Student: A phenylalanine on one helix offers an aromatic ring amid the acidic residues of this site. It belongs to our target, Immunity protein 8 from Hyphomicrobiales, possibly just one domain: MPVKFEDITTAFEFANTNGDMGEFRAFVCRQTGKIYYQTDFMDAAEFNDELPDDIDDEEKFLALPDKRDLGLGKPLVLAFVREFLPDDFDDVRYFFSKRGAYPKFKSLLARRRAIDRWHAYENEATKQALRDWCTLHSIEIID

The binder starts as this nanobody: QVQLQESGGGLVQAGGSLRLSCAASGNIYDINRMGWYRQAPGKEREFVAAIFKLGGTRYADSVKGRFTISRDNAKNTVYLQMNSLKPEDTAVYYCASIDTGYWGQGTQVTVSS

Backbone model:
């Protein structure tokens, strides 16, 4: 059964909620296209679905991926900086060799008035990566 | 810090419509999911609707088909279009940045029969 792409992007956003807040997972049933949400974070409990007993069967259910497995972490940041903030590239590469890279990157974006450009870039890259992920895993999507 | 300001509440007859607005300011780039909650006198605050960063939406069963959440990213504003209002929709409506715990002050919606 085809899956609405918007349902995939929504599940991905849920599954990639900041890990400091708890565990967030989402699963696609390969056969039906139904998506299941699960979290142990109580402030988000309204999103929880009842999971099938066999949710751990990877032949039946596919977990939404970590964004870093799709190249949406450091590699995406460096690609953006190379294209739009090339004079800052070495500094940003140095940020990501140390702890606390993202706060420093966000501060740089603010100083360069590039926050909106970064978010648009990230959003489009996320959508493309998720389309590619669906193709790789034979998840048929509709818009 | 994120500041959230609701507007658009008021008194309306049953069957009528209202549109609530929630303007966000401050460190708005920390916001992913935005939502609306409501609290009637003597009741616990309950979830109404949420909108995700990439546009996905989710609704409480009690409002599905009647309420629509939307977002205008250029204005950093989230809306709740409330149609076919019922007396049981009477409550203070709060805008929230769901993942960060920031809340607005609330706006009163009163639906008369």
């Amino acid at each position: 059964m085809p899956v609405k792409f918007e349902d995939i992007t929504t599940a991905f956003e849920f599954a990639n909620t900041n890990g400091d807040m708890g565990e967030f997972r989402a699963f696609v049933c390969r056969q039906t296209g139904k998506i299941y949400y699960q979290t142990d974070f109580m402030d988000a409990a309204e999103f929880n679905d009842e999971l099938p007993d066999d949710i751990d069967d990877e032949e039946k259910f596919l977990a939404l991926p970590d964004k870093r497995d799709l190249g949406l972490g450091k590699p995406l940041v460096l690609a953006f900086v190379r294209e739009f903030l090339p004079d800052d590239f070495d500094d940003v590469r140095y940020f990501f060799s140390k702890r606390g890279a993202y706060p420093k990157f966000k501060s740089l974006l603010a100083r360069r008035r590039a926050i909106d450009r970064w978010h648009a870039y990230e959003n489009e890259a996320t959508k493309q990566a998720l389309r590619d992920w669906c193709t790789l895993h034979s998840i048929e999507i509709i818009d | 810090q994120v500041q959230l300001q609701e507007s658009g509440g008021g008194l309306v007859q049953a069957g009528g419509s209202l549109r609530l607005s929630c303007a966000a300011s401050g460190n708005i780039y920390d916001i992913n999911r935005m939502g609306w909650y409501r609290q009637a006198p003597g009741k616990e605050r309950e979830f109404v609707a949420a909108i995700f960063k990439l546009g996905g939406t989710r609704y409480a069963d009690s409002v599905k088909g009647r309420f629509t959440i939307s977002r205008d990213n250029a204005k950093n504003t989230v809306y709740l279009q409330m149609n076919s209002l019922k007396p049981e929709d009477t409550a203070v409506y709060y805008c929230a940045s769901i993942d960060t715990g920031y809340w607005g002050q609330g706006t009163q919606v009163t639906v008369s029969s």

Tutor: That ring is the target's Phe47. Every structure and binding effect we discuss is a computed prediction, not a measurement. Numbering is sequential along each chain. Replaced residues are the binder's, and the partners we name are the target's. Each variant is compared with the reference, the best design so far.

Student: Asp30 pairs with Lys106. In CDR2, Phe52 lies against Thr10, Glu13, Phe14 and Phe47, Lys53 binds Glu13 and Glu122, and Gly55 grazes Glu6. Is binding lower or higher after Asp30Asn, Phe52Leu, Lys53Arg and Gly55Lys?

Tutor: Much lower, as predicted, with no reliable placement. Losing a salt bridge and a well-surrounded ring may matter, but the replacements cannot be separated.

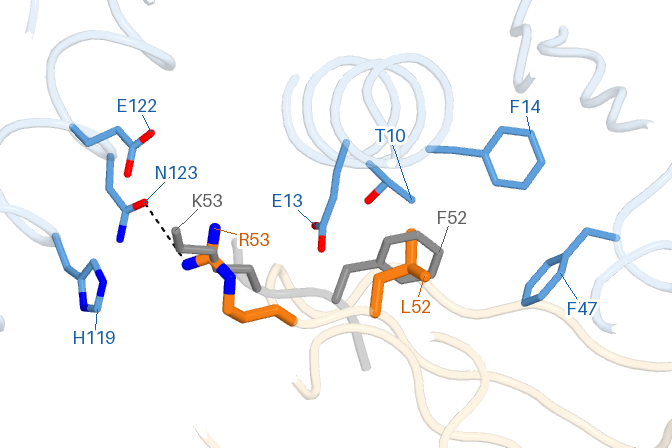
Phe52Leu and Lys53Arg near Glu13, Phe14, Phe47 and Glu122, with old side chains gray, new ones orange and target residues blue. These views use one predicted model apiece and draw its polar contacts as dashes; some don't hold up in repeat predictions, and the text doesn't count them.

Student: Leu54 contacts Glu13 and Asn123, and its backbone hydrogen-bonds to Glu13. Gly56 skims Glu6 and Thr10. Do Leu54Phe and Gly56Ala favour complex formation?

Tutor: They strongly disfavour it in the model, and no convincing complex emerges. Both add bulk, perhaps crowding CDR2.

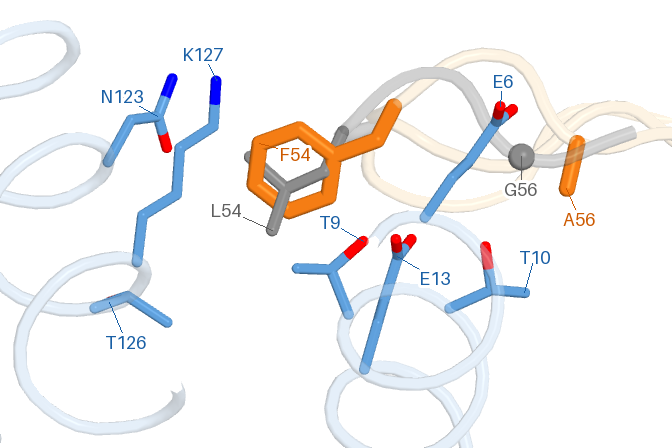
Leu54Phe and Gly56Ala near Glu6, Thr10, Glu13 and Asn123.

Student: What is your verdict on Leu54Tyr alone, beside Glu13 and Asn123?

Tutor: Very unfavourable: predicted binding drops sharply, and the placement is uncertain. I infer that this spot between helices suits leucine better than a long, rigid ring.

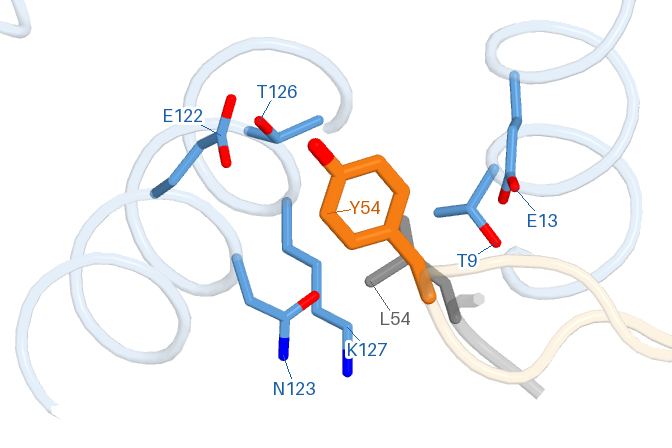
Leu54Tyr near Thr9, Glu13 and Asn123.

Student: In CDR1, Tyr29 contacts Ile115, Asp116 and His119, and Arg33 hydrogen-bonds to Thr17. Lys53 pairs with Glu122, while Arg58 meets Phe47 and Asp49. Do Tyr29Phe, Arg33Ser, Lys53Arg and Arg58Trp help or harm?

Tutor: They help predicted binding, and this becomes the reference. The binder shifts. Phe29 gives up the hydrogen bond to Asp116 and lies against Lys106, Leu109, Ile115, Trp118 and His119. Ser33 has no stable partner, Arg53 keeps lysine's interactions, and Trp58 meets Thr10, Tyr37 and Phe47. The binder's Tyr37 loses its bond to Glu46, and its Phe52 leaves Phe47. Extra nonpolar contact may compensate, but no single replacement earns the credit.

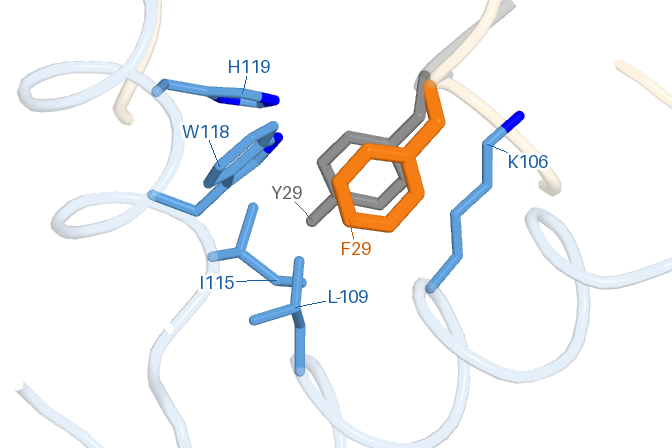
Tyr29Phe near Leu109, Ile115, Trp118 and His119, with the old binder overlaid on the new pose.

Student: Arg53 pairs with Glu122, and both it and Leu54 bond to Glu13. In CDR3, Ile98 and Asp99 brush Thr17. Is the variant with Arg53Gly, Leu54Tyr, Ile98Thr and Asp99Thr worse than the reference?

Tutor: Yes, it is predicted to be far worse, without a dependable pose. Tyrosine at 54 is already suspect, and removing a salt bridge may add to the cost.

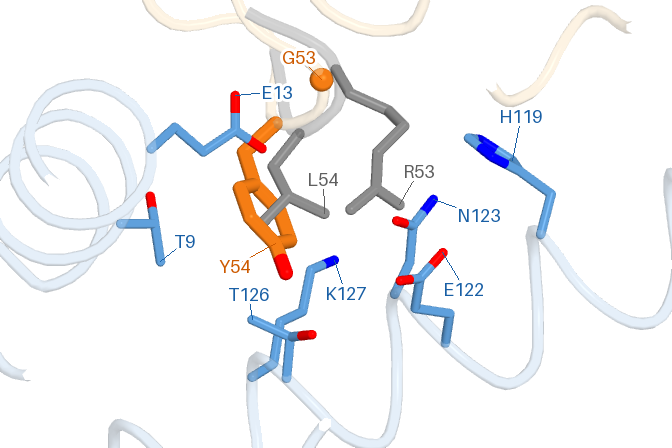
Leu54Tyr and Arg53Gly near Glu13, Glu122 and Asn123.

Student: Ser33 has no lasting partner. Is binding lower or higher after Ser33Ile?

Tutor: Higher in the prediction, so Ile33 joins the reference. It lightly touches Phe14, Thr17, Phe24 and Phe47. The binder's Ala50 gains contact with Phe47, while Trp58 loses Thr10. A branched hydrocarbon probably complements this aromatic patch better than a small hydroxyl does.

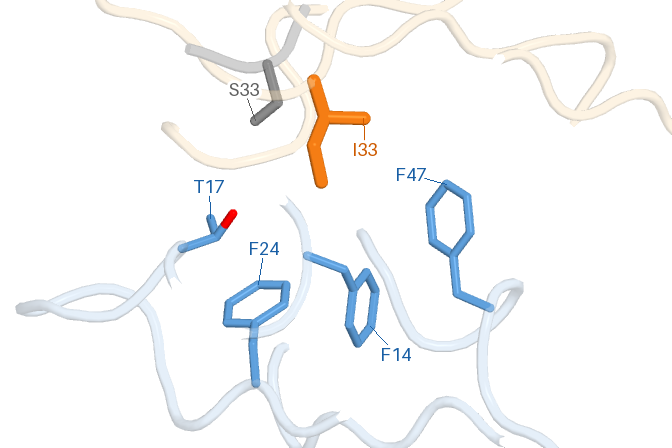
Ser33Ile near Phe14, Thr17, Phe24 and Phe47.

Student: Gly56 sits near Glu6 and Thr10, and Trp58 rests against the target's Tyr37 and Phe47. Is the complex favoured by Gly56Tyr with Trp58Leu?

Tutor: It is heavily disfavoured computationally, and the binder finds no clear position. Crowding at 56 or reduced contact at 58 could be responsible.

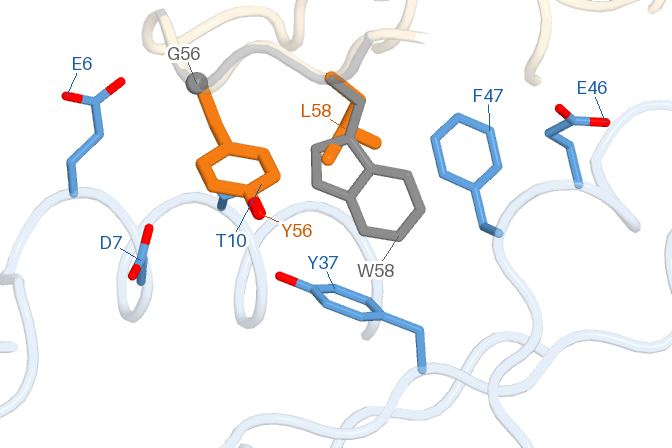
Trp58Leu and Gly56Tyr near Glu6, Thr10, Tyr37 and Phe47 of the target, overlaid on the earlier pose.

Student: Phe29 now leans on His119, and Gly56 still skirts Thr10. Your verdict on Phe29Met with Gly56Trp?

Tutor: Unfavourable, with a large predicted loss and no trustworthy pose. I suspect tryptophan cannot fit where glycine does, though methionine may contribute.

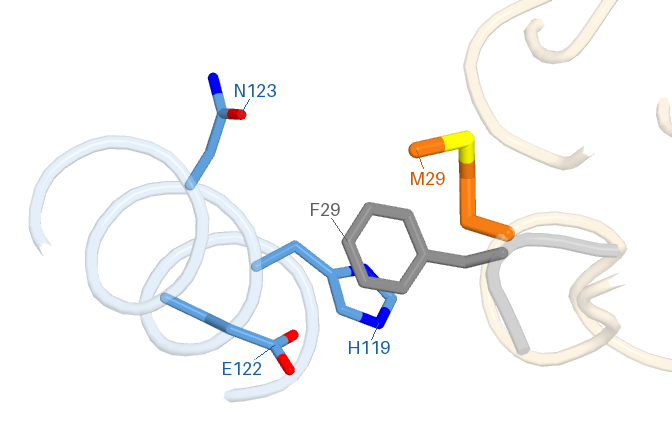
Phe29Met near His119, Glu122 and Asn123.

Student: Gly101 in CDR3 grazes Met21 and Phe41. Does Gly101Ala help or harm?

Tutor: Neither, really, as modelled, so the reference stays. Alanine keeps the same faint contacts, suggesting room for a methyl group but little reward.

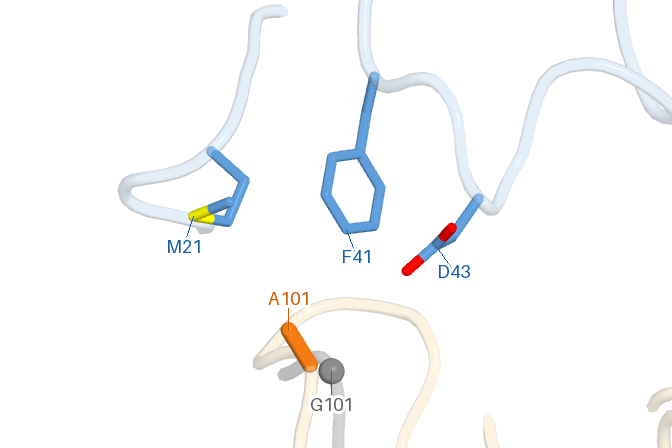
Gly101Ala near Met21, Phe41 and Asp43.

Student: Phe29 meets His119, Ile33 borders the aromatic patch, Gly55 skims Glu6 and Glu13, and Asp99 contacts Thr17. Do Phe29Tyr, Ile33Val, Gly55Tyr and Asp99Tyr make a worse binder?

Tutor: Yes, much worse by prediction, with its placement unresolved. Filling out Gly55 may disturb CDR2, but no contacts identify the cause.

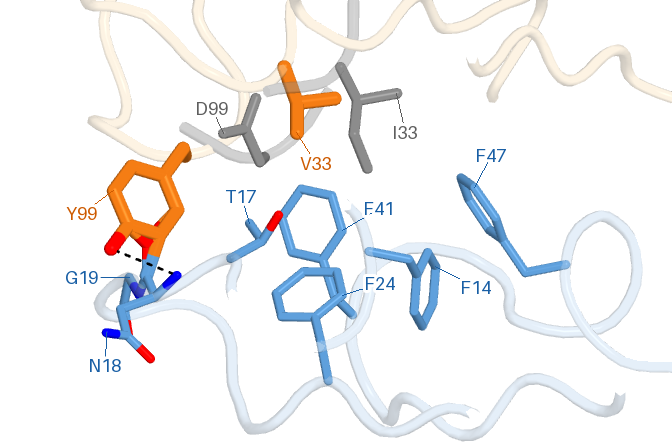
Asp99Tyr and Ile33Val near Phe14, Thr17, Phe24 and Phe47.

Student: With Phe29 against His119 and Gly56 near Glu6, is binding lower or higher after Phe29Trp and Gly56Lys?

Tutor: Far lower in the calculation, with no credible arrangement. Lysine might seem suited to nearby acids, but size or lost backbone flexibility could outweigh charge.

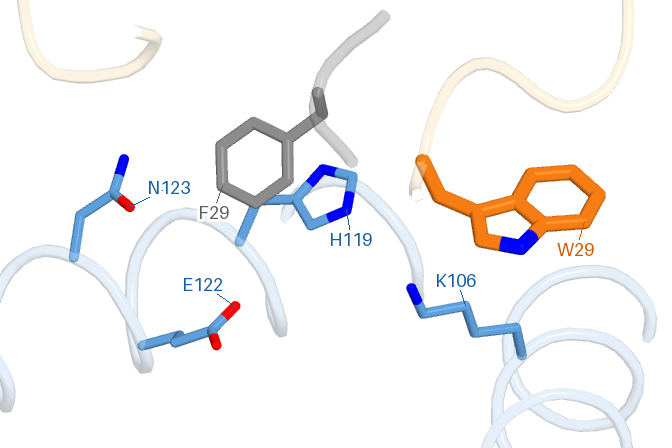
Phe29Trp near Lys106 and His119, overlaid on the earlier pose.

Student: At those same two contacts, do Phe29Thr and Gly56Arg favour the complex?

Tutor: They are predicted to disfavour it greatly. Yet Thr29 keeps His119, Arg56 lies against Thr10 and forms salt bridges with Glu6 and Asp7, and the binder's Tyr37 regains Glu46. These contacts do not explain the loss.

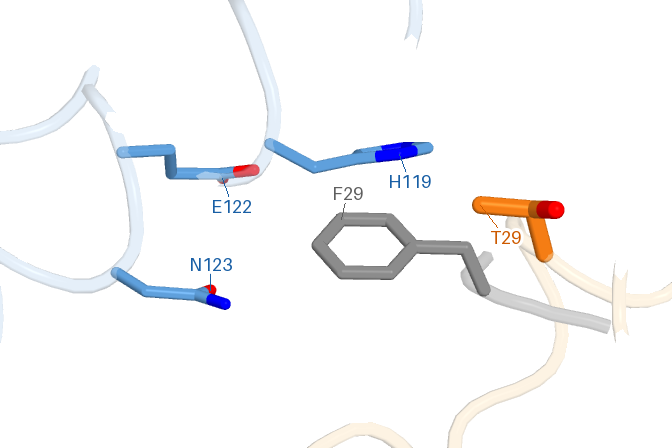
Phe29Thr near His119, Glu122 and Asn123.

Student: What verdict goes to Phe29Ser and Asp99Asn, where the old residues touch His119 and Thr17 respectively?

Tutor: Neutral; computed binding is about flat, and neither is kept. Ser29 merely brushes Lys106, while Asn99 retains Thr17. The ring at 29 seems dispensable, which points suspicion at Gly56's replacement in the earlier pairs.

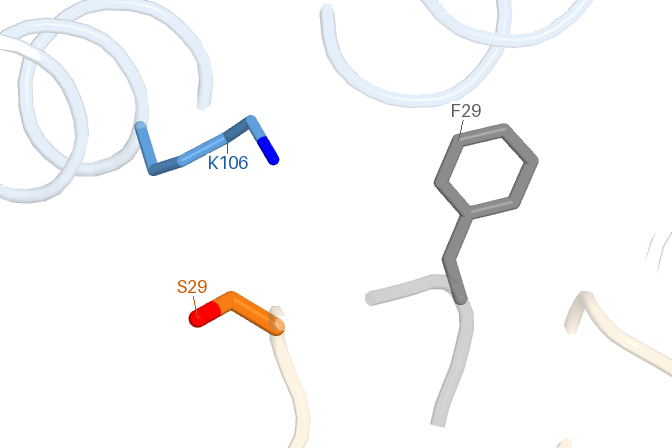
Phe29Ser near Lys106, with the old binder overlaid on the new pose.

Student: Ile33 borders Phe14, Phe24 and Phe47, and Leu54 contacts Glu13 and Asn123. Do Ile33Asn and Leu54Asp help or harm?

Tutor: They harm predicted binding severely, leaving no well-defined complex. Both remove hydrophobic side chains, and Glu13 may repel aspartate.

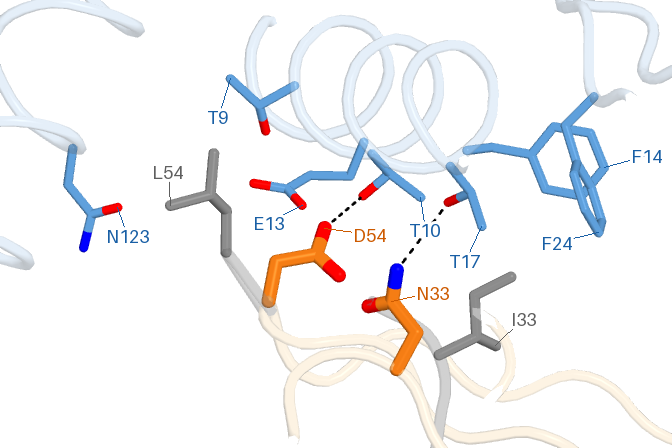
Leu54Asp and Ile33Asn near Glu13, Phe14, Phe24 and Asn123.

Student: Trp58 lies against the target's Tyr37 and Phe47, and Gly101 skims Met21 and Phe41. Is the variant with Trp58Arg and Gly101Ala worse than the reference?

Tutor: No, it is predicted to be better, and both are kept. The restored Arg58 contacts Phe47, hydrogen-bonds to its backbone and forms a salt bridge with Asp49. Ala101 also grazes Asp43, and the binder's Tyr37 bonds to Glu46 again. Since Gly101Ala alone is neutral, arginine probably supplies the gain by serving both ring and acid.

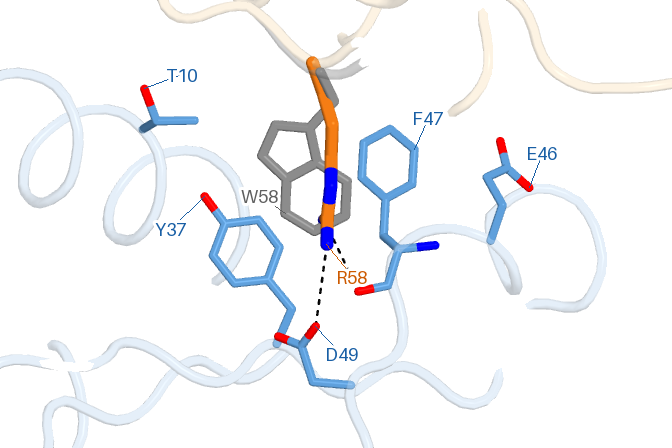
Trp58Arg near Glu46, Phe47 and Asp49.

Student: Which design is best overall?

Tutor: That one, carrying Tyr29Phe, Arg33Ile, Lys53Arg and Gly101Ala relative to the start: QVQLQESGGGLVQAGGSLRLSCAASGNIFDINIMGWYRQAPGKEREFVAAIFRLGGTRYADSVKGRFTISRDNAKNTVYLQMNSLKPEDTAVYYCASIDTAYWGQGTQVTVSS

Its predicted binding is far better than the starting design's, though the modelled interface is only moderately certain.

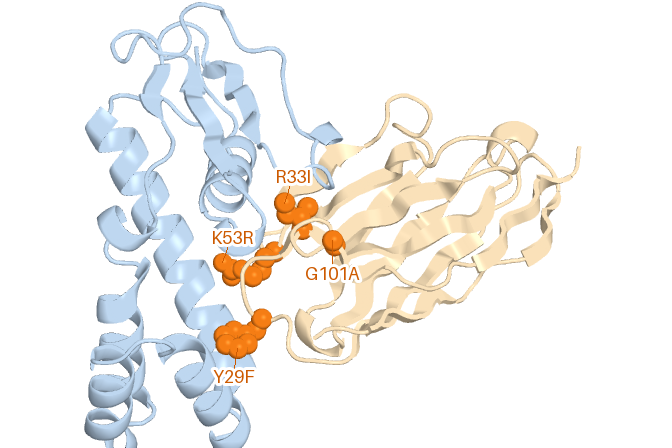
The final complex, with the target pale blue, the binder pale orange and side chains differing from the start as orange spheres.

Student: So what does this target want?

Tutor: The predictions favour nonpolar cover for its Phe47, supplied by the binder's Ile33, Ala50, Phe52 and Ile98, with Arg58 also reaching Asp49. The binder's framework Tyr37 and Phe47 hold the target's Glu46. Along the helices, they favour leucine at 54 against Glu13 and Asn123, and a positive residue at 53, where arginine ends up pairing with Glu13. Binder positions 29 and 101 look more forgiving.

They disfavour rings or an acid at 54, with only tyrosine tested alone. Keep Gly55 and Gly56 too: every variant replacing either is predicted to bind far worse, even with new salt bridges, although other replacements always accompany them.